The starting design is a 63-residue minibinder modelled against a DUF3568 family protein from Verrucomicrobiota. Its second strand pairs with a target strand through backbone hydrogen bonds, while its first and second helices rest mainly against the target's helices.

Target sequence: MKKLLLLSALGAAMALSSGCYSTQGGHDQFGVPFSTDTIESRYERPVAQVFAAAKEVLAFNGTLVSENLINNSLEAKVDNKRVWVRVDEPETGVARIHTQVRGPAGGADIKVASEIDKQIALKLSTMR

Starting binder sequence: MDYDDLTPEQRQRMREFFIEFDDEANMIPYERKGNNITYYYSREIERKMLRKFFREFRKRLEQ

Backbone model:
């Protein structure tokens, strides 16, 4: 029992270091969100339409930092947090958007990612 | 609604309400794989979300 508590304390430090280095590899993959703590949403809409909606939502909530039209990714700063979005086409007629948000220390922020993800859904629902 | 006409306070209320709206509505099919969540939107779900969201958000602005 007590030895497990000591291991859990050391494990927590290891997990934070491992999580910070490994999961921060999202920007190592061409600066786009990927892997853990990502919200994905699928739409029966064209990729270009979903990408445009995401761009408008990010610009409304914060400041666009970069835009990559080759891999359909966006980076923005919303309050003091980094937001990454990528749009792909997993199958014909379906666009999939990936949203990931990280705070200044690199930790995931699922609440802000959910806010962004849901605002994109609402924006799309107002479009043809 | 034109989001650019909203005050910073109204934008914050909209953000907070949006999270509550999705959590309470539970209308969107989803699949969980570890720490990742995938939501599946049909055109019908998009229409239902918009109608319900604006009805409830308008109520909050009137409070």
């Amino acid at each position: 029992m007590k030895k497990l508590l000591l291991l859990s304390a050391l494990g927590a430090a290891m997990a934070l270091s491992s999580g910070c280095y490994s999961t921060q590899g999202g920007h190592d993959q061409f600066g786009v969100p990927f892997s853990t703590d990502t919200i994905e949403s699928r739409y029966e809409r064209p990729v270009a339409q979903v990408f445009a909606a995401a761009k408008e939502v990010l610009a409304f909530n914060g400041t666009l930092v970069s835009e990559n039209l080759i891999n359909n990714s966006l980076e923005a700063k919303v309050d003091n947090k980094r937001v990454w979005v990528r749009v792909d086409e997993p199958e014909t007629g379906v666009a999939r958007i990936h949203t990931q948000v990280r705070g200044p220390a690199g930790g995931a922020d699922i609440k802000v990612a959910s806010e962004i993800d849901k605002q994109i859904a609402l924006k799309l629902s107002t479009m043809r | 609604m034109d989001y650019d006409d909203l005050t910073p306070e109204q934008r914050q209320r909209m953000r907070e309400f949006f999270i509550e709206f999705d959590d309470e509505a539970n209308m969107i099919p989803y699949e969980r794989k570890g720490n990742n969540i995938t939501y599946y939107y049909s055109r019908e779900i998009e229409r239902k979300m918009l109608r319900k969201f604006f009805r409830e958000f308008r109520k909050r602005l009137e409070q």

Along the paired strands, binder Ile37 to Tyr41 run beside target Thr38 to Arg42. Binder Phe18, Met49 and Phe53 gather around target Leu122, and binder Glu46 forms a salt bridge with target Arg45. All structures and effects on binding are computed, not measured. Each trial makes one mutation in the template, the best design so far.

## Trial 1: M14A

M14A leaves predicted binding essentially unchanged. Met14, in the binder's first helix, only grazes target Phe60, and alanine makes no lasting contact. The methionine appears to contribute little in this pose, but it stays in the template.

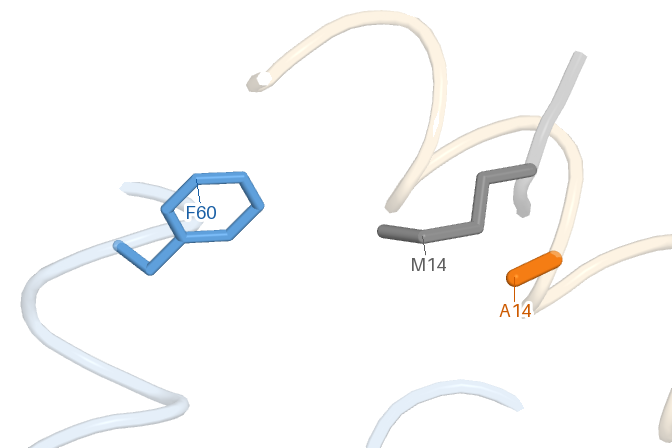
M14A beside target Phe60, with the old side chain in gray, the new in orange and target residues in blue. Only one of the repeated predictions is pictured each time, with dashes for its possible hydrogen bonds; the description keeps to bonds found in a majority of the models.

## Trial 2: M14W

M14W is also predicted to be neutral and is not kept. The larger tryptophan reaches target Leu122, but binder Arg15 loses its salt bridge to target Asp79 and its packing against target Glu115. These changes may offset each other.

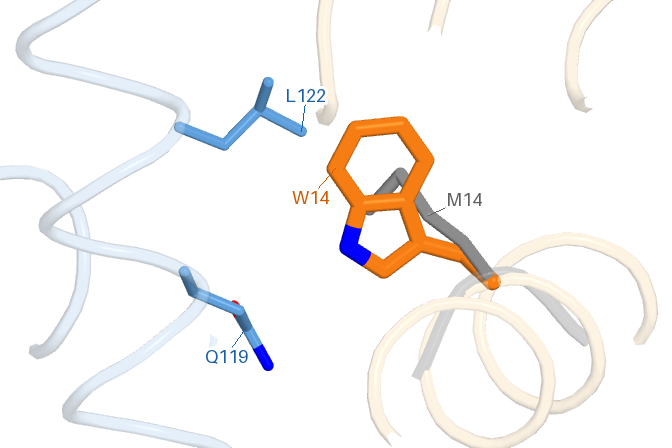
M14W near target Gln119 and Leu122, with the old binder laid onto the new pose.

## Trial 3: N36H

N36H brings no appreciable predicted change. Asn36, in the binder's pairing strand, only brushes target Ser35 to Thr38, whereas histidine packs against target Glu40 and hydrogen-bonds to it. A new polar contact may merely replace bonds to water, and the template retains asparagine.

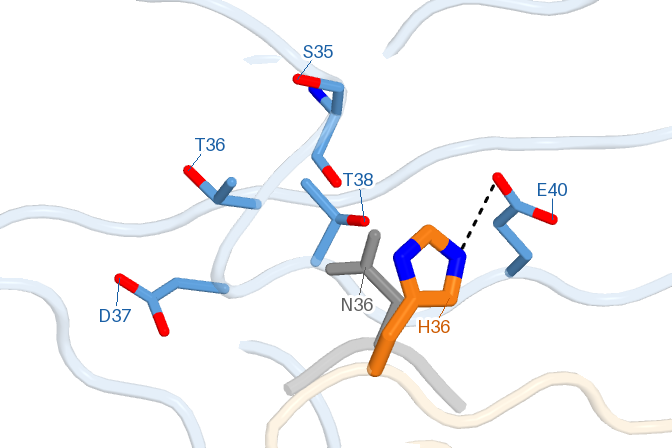
N36H with target Ser35 to Thr38 and Glu40.

## Trial 4: E46F

E46F causes a large predicted loss. From the binder's second helix, Glu46 lies against target Arg45 and Ser125 and pairs with the arginine's charge. Phenylalanine cannot form that salt bridge, a plausible cause, although the variant cannot be placed reliably enough to read its contacts.

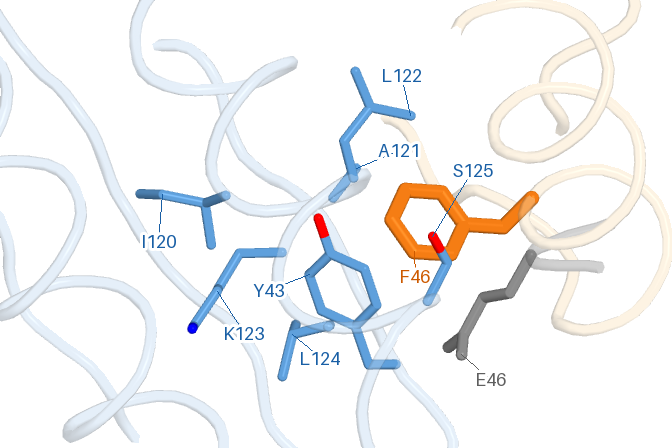
E46F laid onto the earlier design's pose, near target Tyr43 and Ile120 to Ser125.

## Trial 5: T38Y

A large predicted loss follows T38Y. Binder Thr38, in the pairing strand, hydrogen-bonds to target Glu40 and fits against both it and target Arg42. The variant has no dependable docked structure, so it is only an inference that a bulky ring suits this site less than a small, strand-favoring threonine.

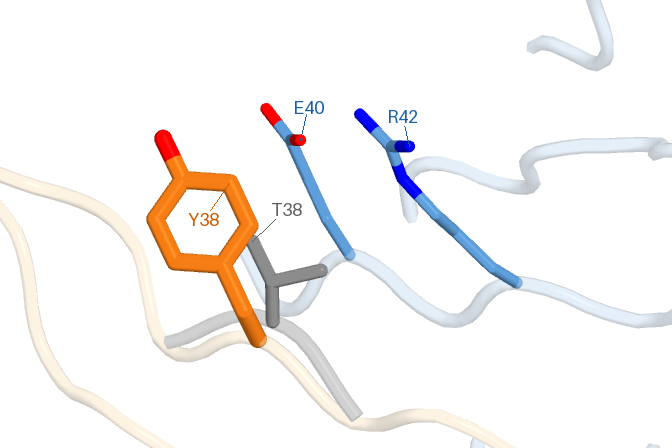
T38Y beside target Glu40 and Arg42.

## Trial 6: Y3V

With Y3V, predicted binding stays about level. Tyr3, in the binder's opening loop, leans on target Phe60, while the shorter valine finds no stable partner. Binder Arg15 now meets that phenylalanine, perhaps compensating. The starting design remains the template.

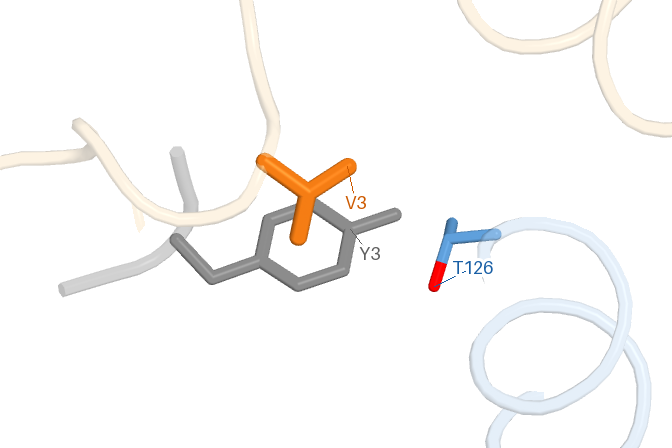
Y3V near target Thr126, with the old binder laid onto the new pose.

## Trial 7: Y39D

Y39D produces a large predicted loss. Binder Tyr39 is central to the strand pairing, bonding through its backbone to target Glu40 and Arg42 while covering target Ile39, Ser41 and Lys118. The variant's placement is uncertain, but aspartate probably sacrifices that packing and is generally a poor strand former.

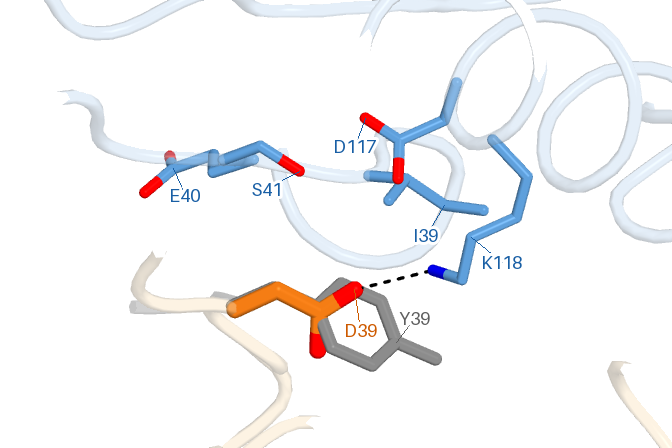
Y39D among target Ile39, Glu40, Ser41, Asp117 and Lys118.

## Trial 8: N35Y

N35Y gives a predicted gain and enters the template. In the loop before the binder's pairing strand, Asn35 scarcely reaches target Asp37 and Thr38, whereas tyrosine settles against target Phe34. This aromatic contact plausibly extends the interface.

Shifts elsewhere may also matter. Binder Tyr3 picks up target Val57 and Gln119, while binder Asp22 stops packing against target Lys118 and binder Ile37 loses its backbone bond to target Thr38.

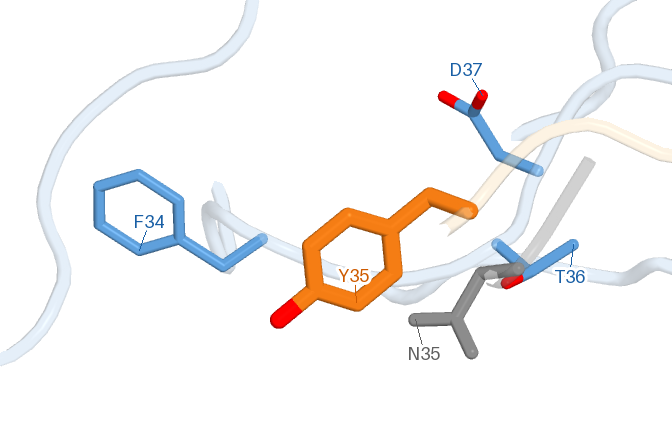
N35Y with target Phe34, Thr36 and Asp37.

## Trial 9: T38H

Against the new template, T38H shows a large predicted loss. Histidine preserves the hydrogen bond and packing with target Glu40 but gives up target Arg42, and neighboring binder Ile37 parts from target Ile39. Together with T38Y, this suggests that a ring fits poorly here even when it can hydrogen-bond.

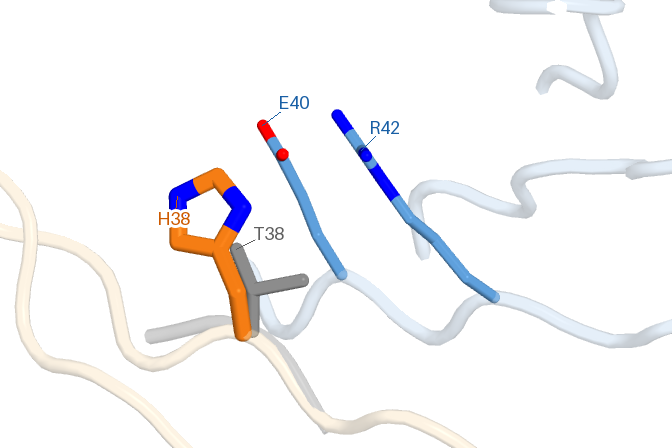
T38H beside target Glu40 and Arg42.

## Trial 10: M14F

M14F results in a predicted loss. Binder Met14 now rests on target Gln119, and phenylalanine keeps that contact while adding target Leu122. Binder Tyr3, however, loses its packing against target Val57 and Gln119. The ring may disturb an arrangement that was absent when tryptophan proved neutral.

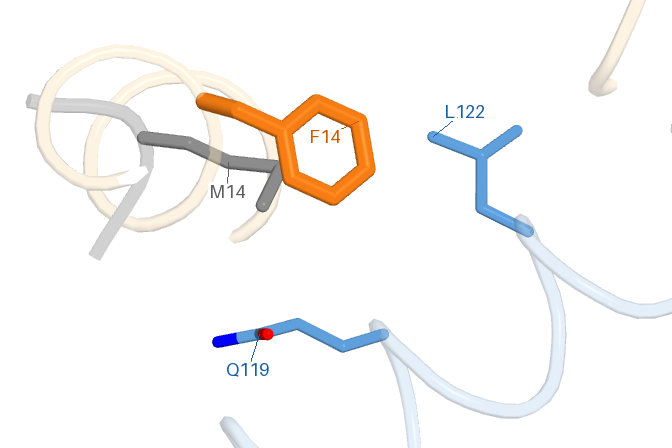
M14F near target Gln119 and Leu122.

## Trial 11: M49F

M49F yields a predicted gain and is carried forward with N35Y. In the binder's second helix, methionine and phenylalanine both contact target Lys118, Ala121 and Leu122, but the rigid ring may cover this largely nonpolar patch more fully. Binder Ile28 also reaches target Lys118, and binder Tyr35 adds a backbone hydrogen bond to target Thr36.

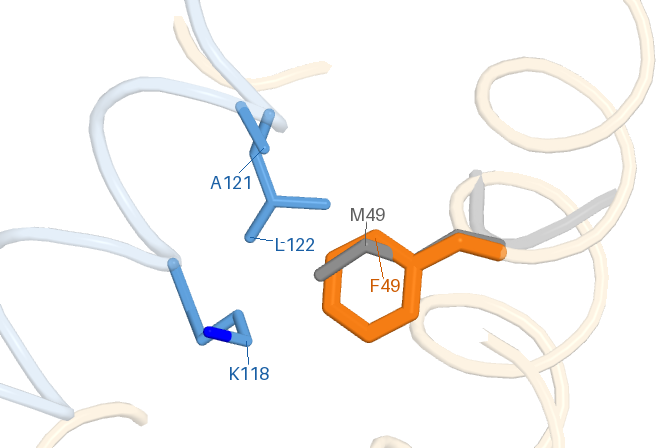
M49F against target Lys118, Ala121 and Leu122.

## Trial 12: D22E

D22E makes little predicted difference and is not adopted. In this template, neither aspartate nor glutamate at this binder loop position holds a persistent contact with the target, so lengthening the acid apparently has little to act on.

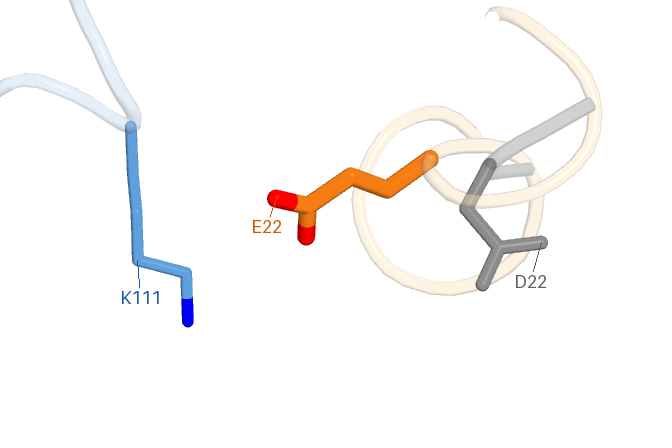
D22E with target Lys111.

## Trial 13: F49R

F49R leads to a large predicted loss. Arginine keeps none of the packing that binder Phe49 makes with target Lys118, Ala121 and Leu122. A positive charge is probably ill suited to a nonpolar patch bordered by lysine, which accommodates both methionine and phenylalanine.

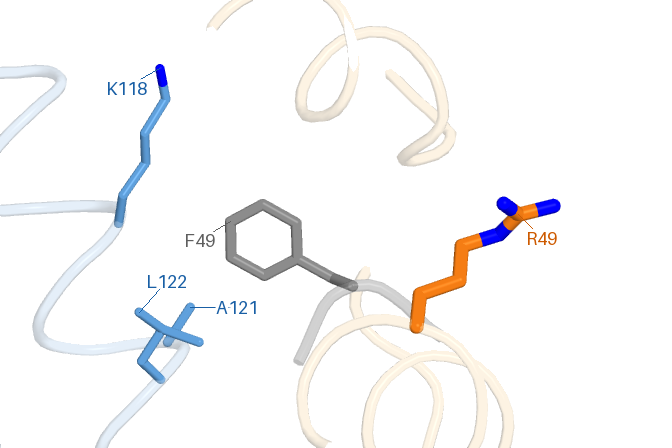
F49R near target Lys118, Ala121 and Leu122.

## Trial 14: Y39E

For Y39E, the predicted loss is large. No trustworthy bound arrangement emerges, as with aspartate at this binder position. Although target Lys118 is nearby, neither acid substitutes for tyrosine, suggesting that the ring's packing against target Ile39, Ser41 and Lys118 matters more than a possible charge pair.

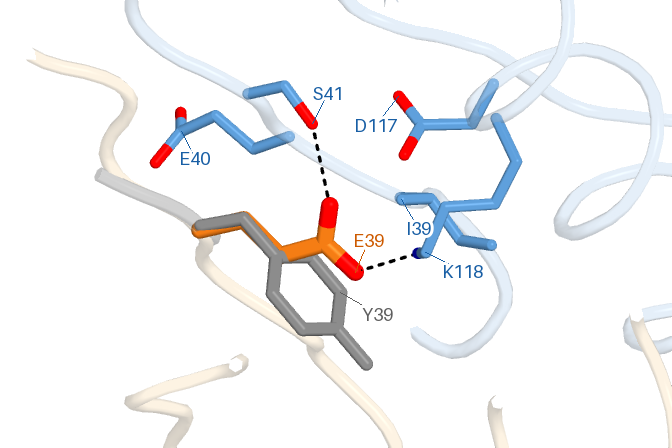
Y39E among target Ile39, Glu40, Ser41, Asp117 and Lys118.

## Trial 15: Y41D

Y41D likewise incurs a large predicted loss. Binder Tyr41 bonds through its backbone to target Arg42 and spans the target's strand and helix, touching Ser41, Tyr43 and Ala121. The variant's position is unresolved, but a short, charged side chain presumably cannot fill this space.

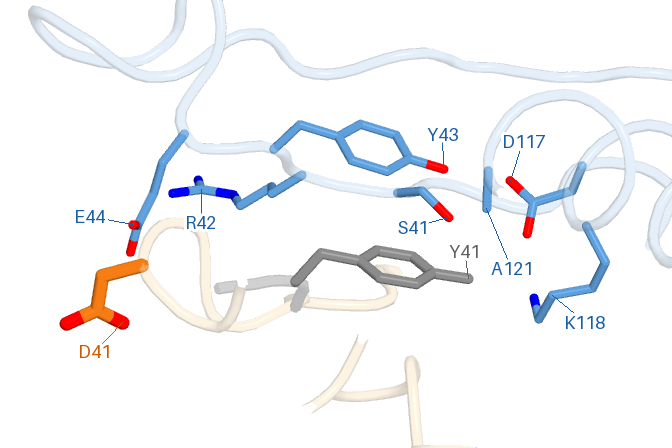
Y41D laid onto the earlier design's pose, near target Ser41 to Glu44, Asp117, Lys118 and Ala121.

## Trial 16: D4Q

D4Q brings a large predicted loss. In the template's opening loop, Asp4 forms a salt bridge with target Lys123 and touches target Thr126, despite the like charge of nearby target Glu56. Glutamine holds neither contact, and binder Asp2 and Tyr3 also lose packing, so the charge seems to anchor the loop.

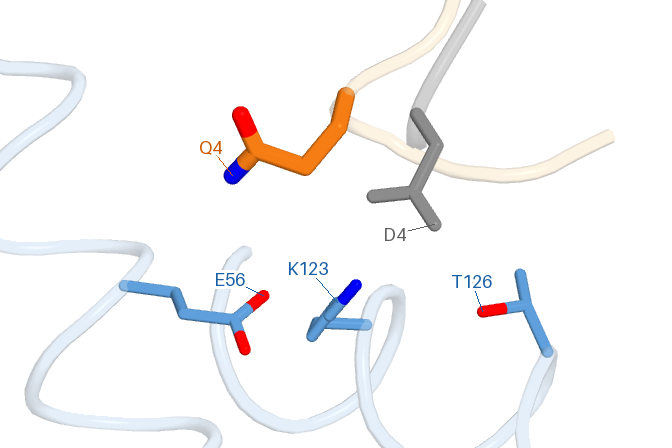
D4Q with target Glu56, Lys123 and Thr126.

## Trial 17: Y41W

Y41W is neutral in the prediction, and tyrosine stays. Tryptophan preserves the contacts of binder Tyr41, adding a hydrogen bond to target Ser41 and packing against target Arg42 and Lys118. Binder Phe49 loses target Ala121, however, so the larger ring may gain surface at its neighbor's expense.

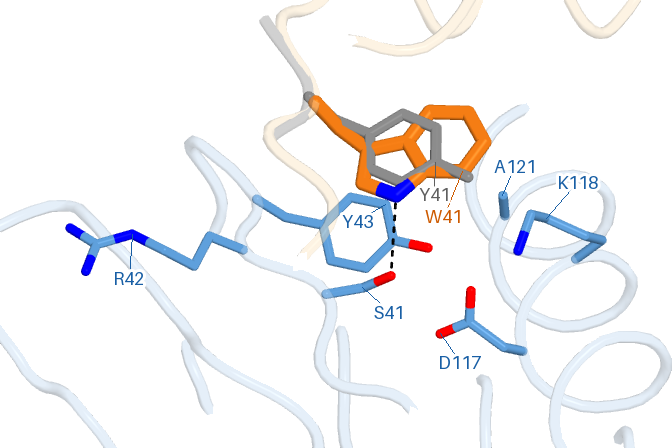
Y41W among target Ser41 to Tyr43, Asp117, Lys118 and Ala121.

## Trial 18: L50N

L50N produces a predicted gain and joins the template. Leu50, in the binder's second helix, contacts target Ser125, while asparagine contacts both that serine and target Leu122. A compact polar group may suit the serine's surroundings, but no new hydrogen bond appears, and the contacts explain the gain only partly.

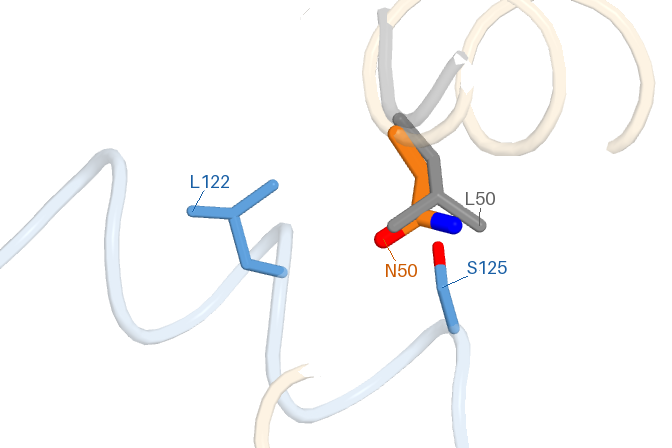
L50N beside target Leu122 and Ser125.

## Trial 19: F53R

F53R causes a large predicted loss. Phe53, further along the same binder helix, presses against target Leu122, whereas arginine only skims target Lys118. Binder Met14 and Phe18 gain contact with the leucine, but apparently cannot make up for the missing ring and for binder Tyr3 losing its packing against target Val57 and Gln119.

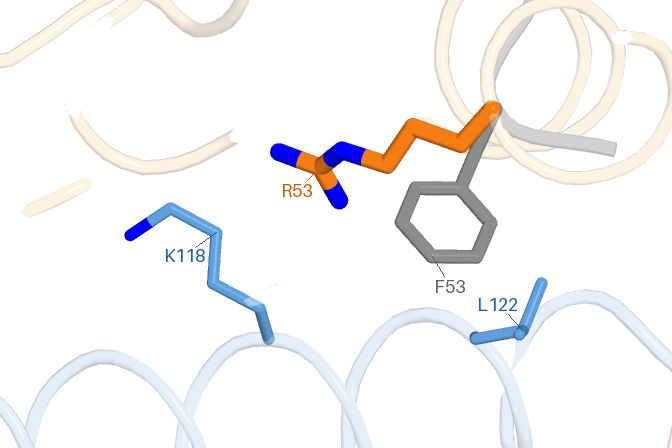
F53R near target Lys118 and Leu122.

## The resulting design

The best design carries N35Y/M49F/L50N and shows a large predicted gain over the start, with a confidently modelled interface.

Final binder sequence: MDYDDLTPEQRQRMREFFIEFDDEANMIPYERKGYNITYYYSREIERKFNRKFFREFRKRLEQ

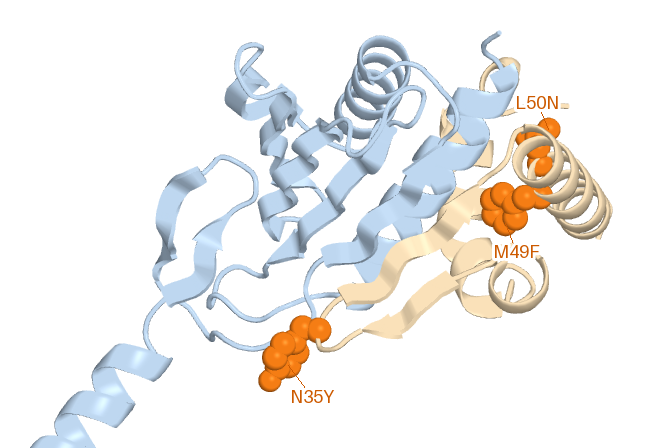
The whole final complex, with the target in pale blue, the binder in pale orange and the N35Y/M49F/L50N side chains as orange spheres.

The predictions favor a binder that pairs a strand with target Glu40 and Arg42 and covers the adjoining helix. On that binder strand, they favor a compact threonine at position 38, tyrosine at 39 and a large aromatic residue, tyrosine or tryptophan, at 41. Around target Ala121 and Leu122, they favor phenylalanines at binder positions 49 and 53, with asparagine at 50 beside target Ser125. Toward the edges, binder Tyr35 meets target Phe34, and acids at binder positions 4 and 46 pair with target Lys123 and Arg45, respectively.

The binder changes predicted to be most harmful are acids at 39 or 41, arginine at 49 or 53, rings at 38 and removal of the charge at 4 or 46. Added contacts alone do not ensure a predicted gain: larger side chains at binder positions 14, 36 and 41 reach new target residues without benefit, and phenylalanine at 14 is best avoided.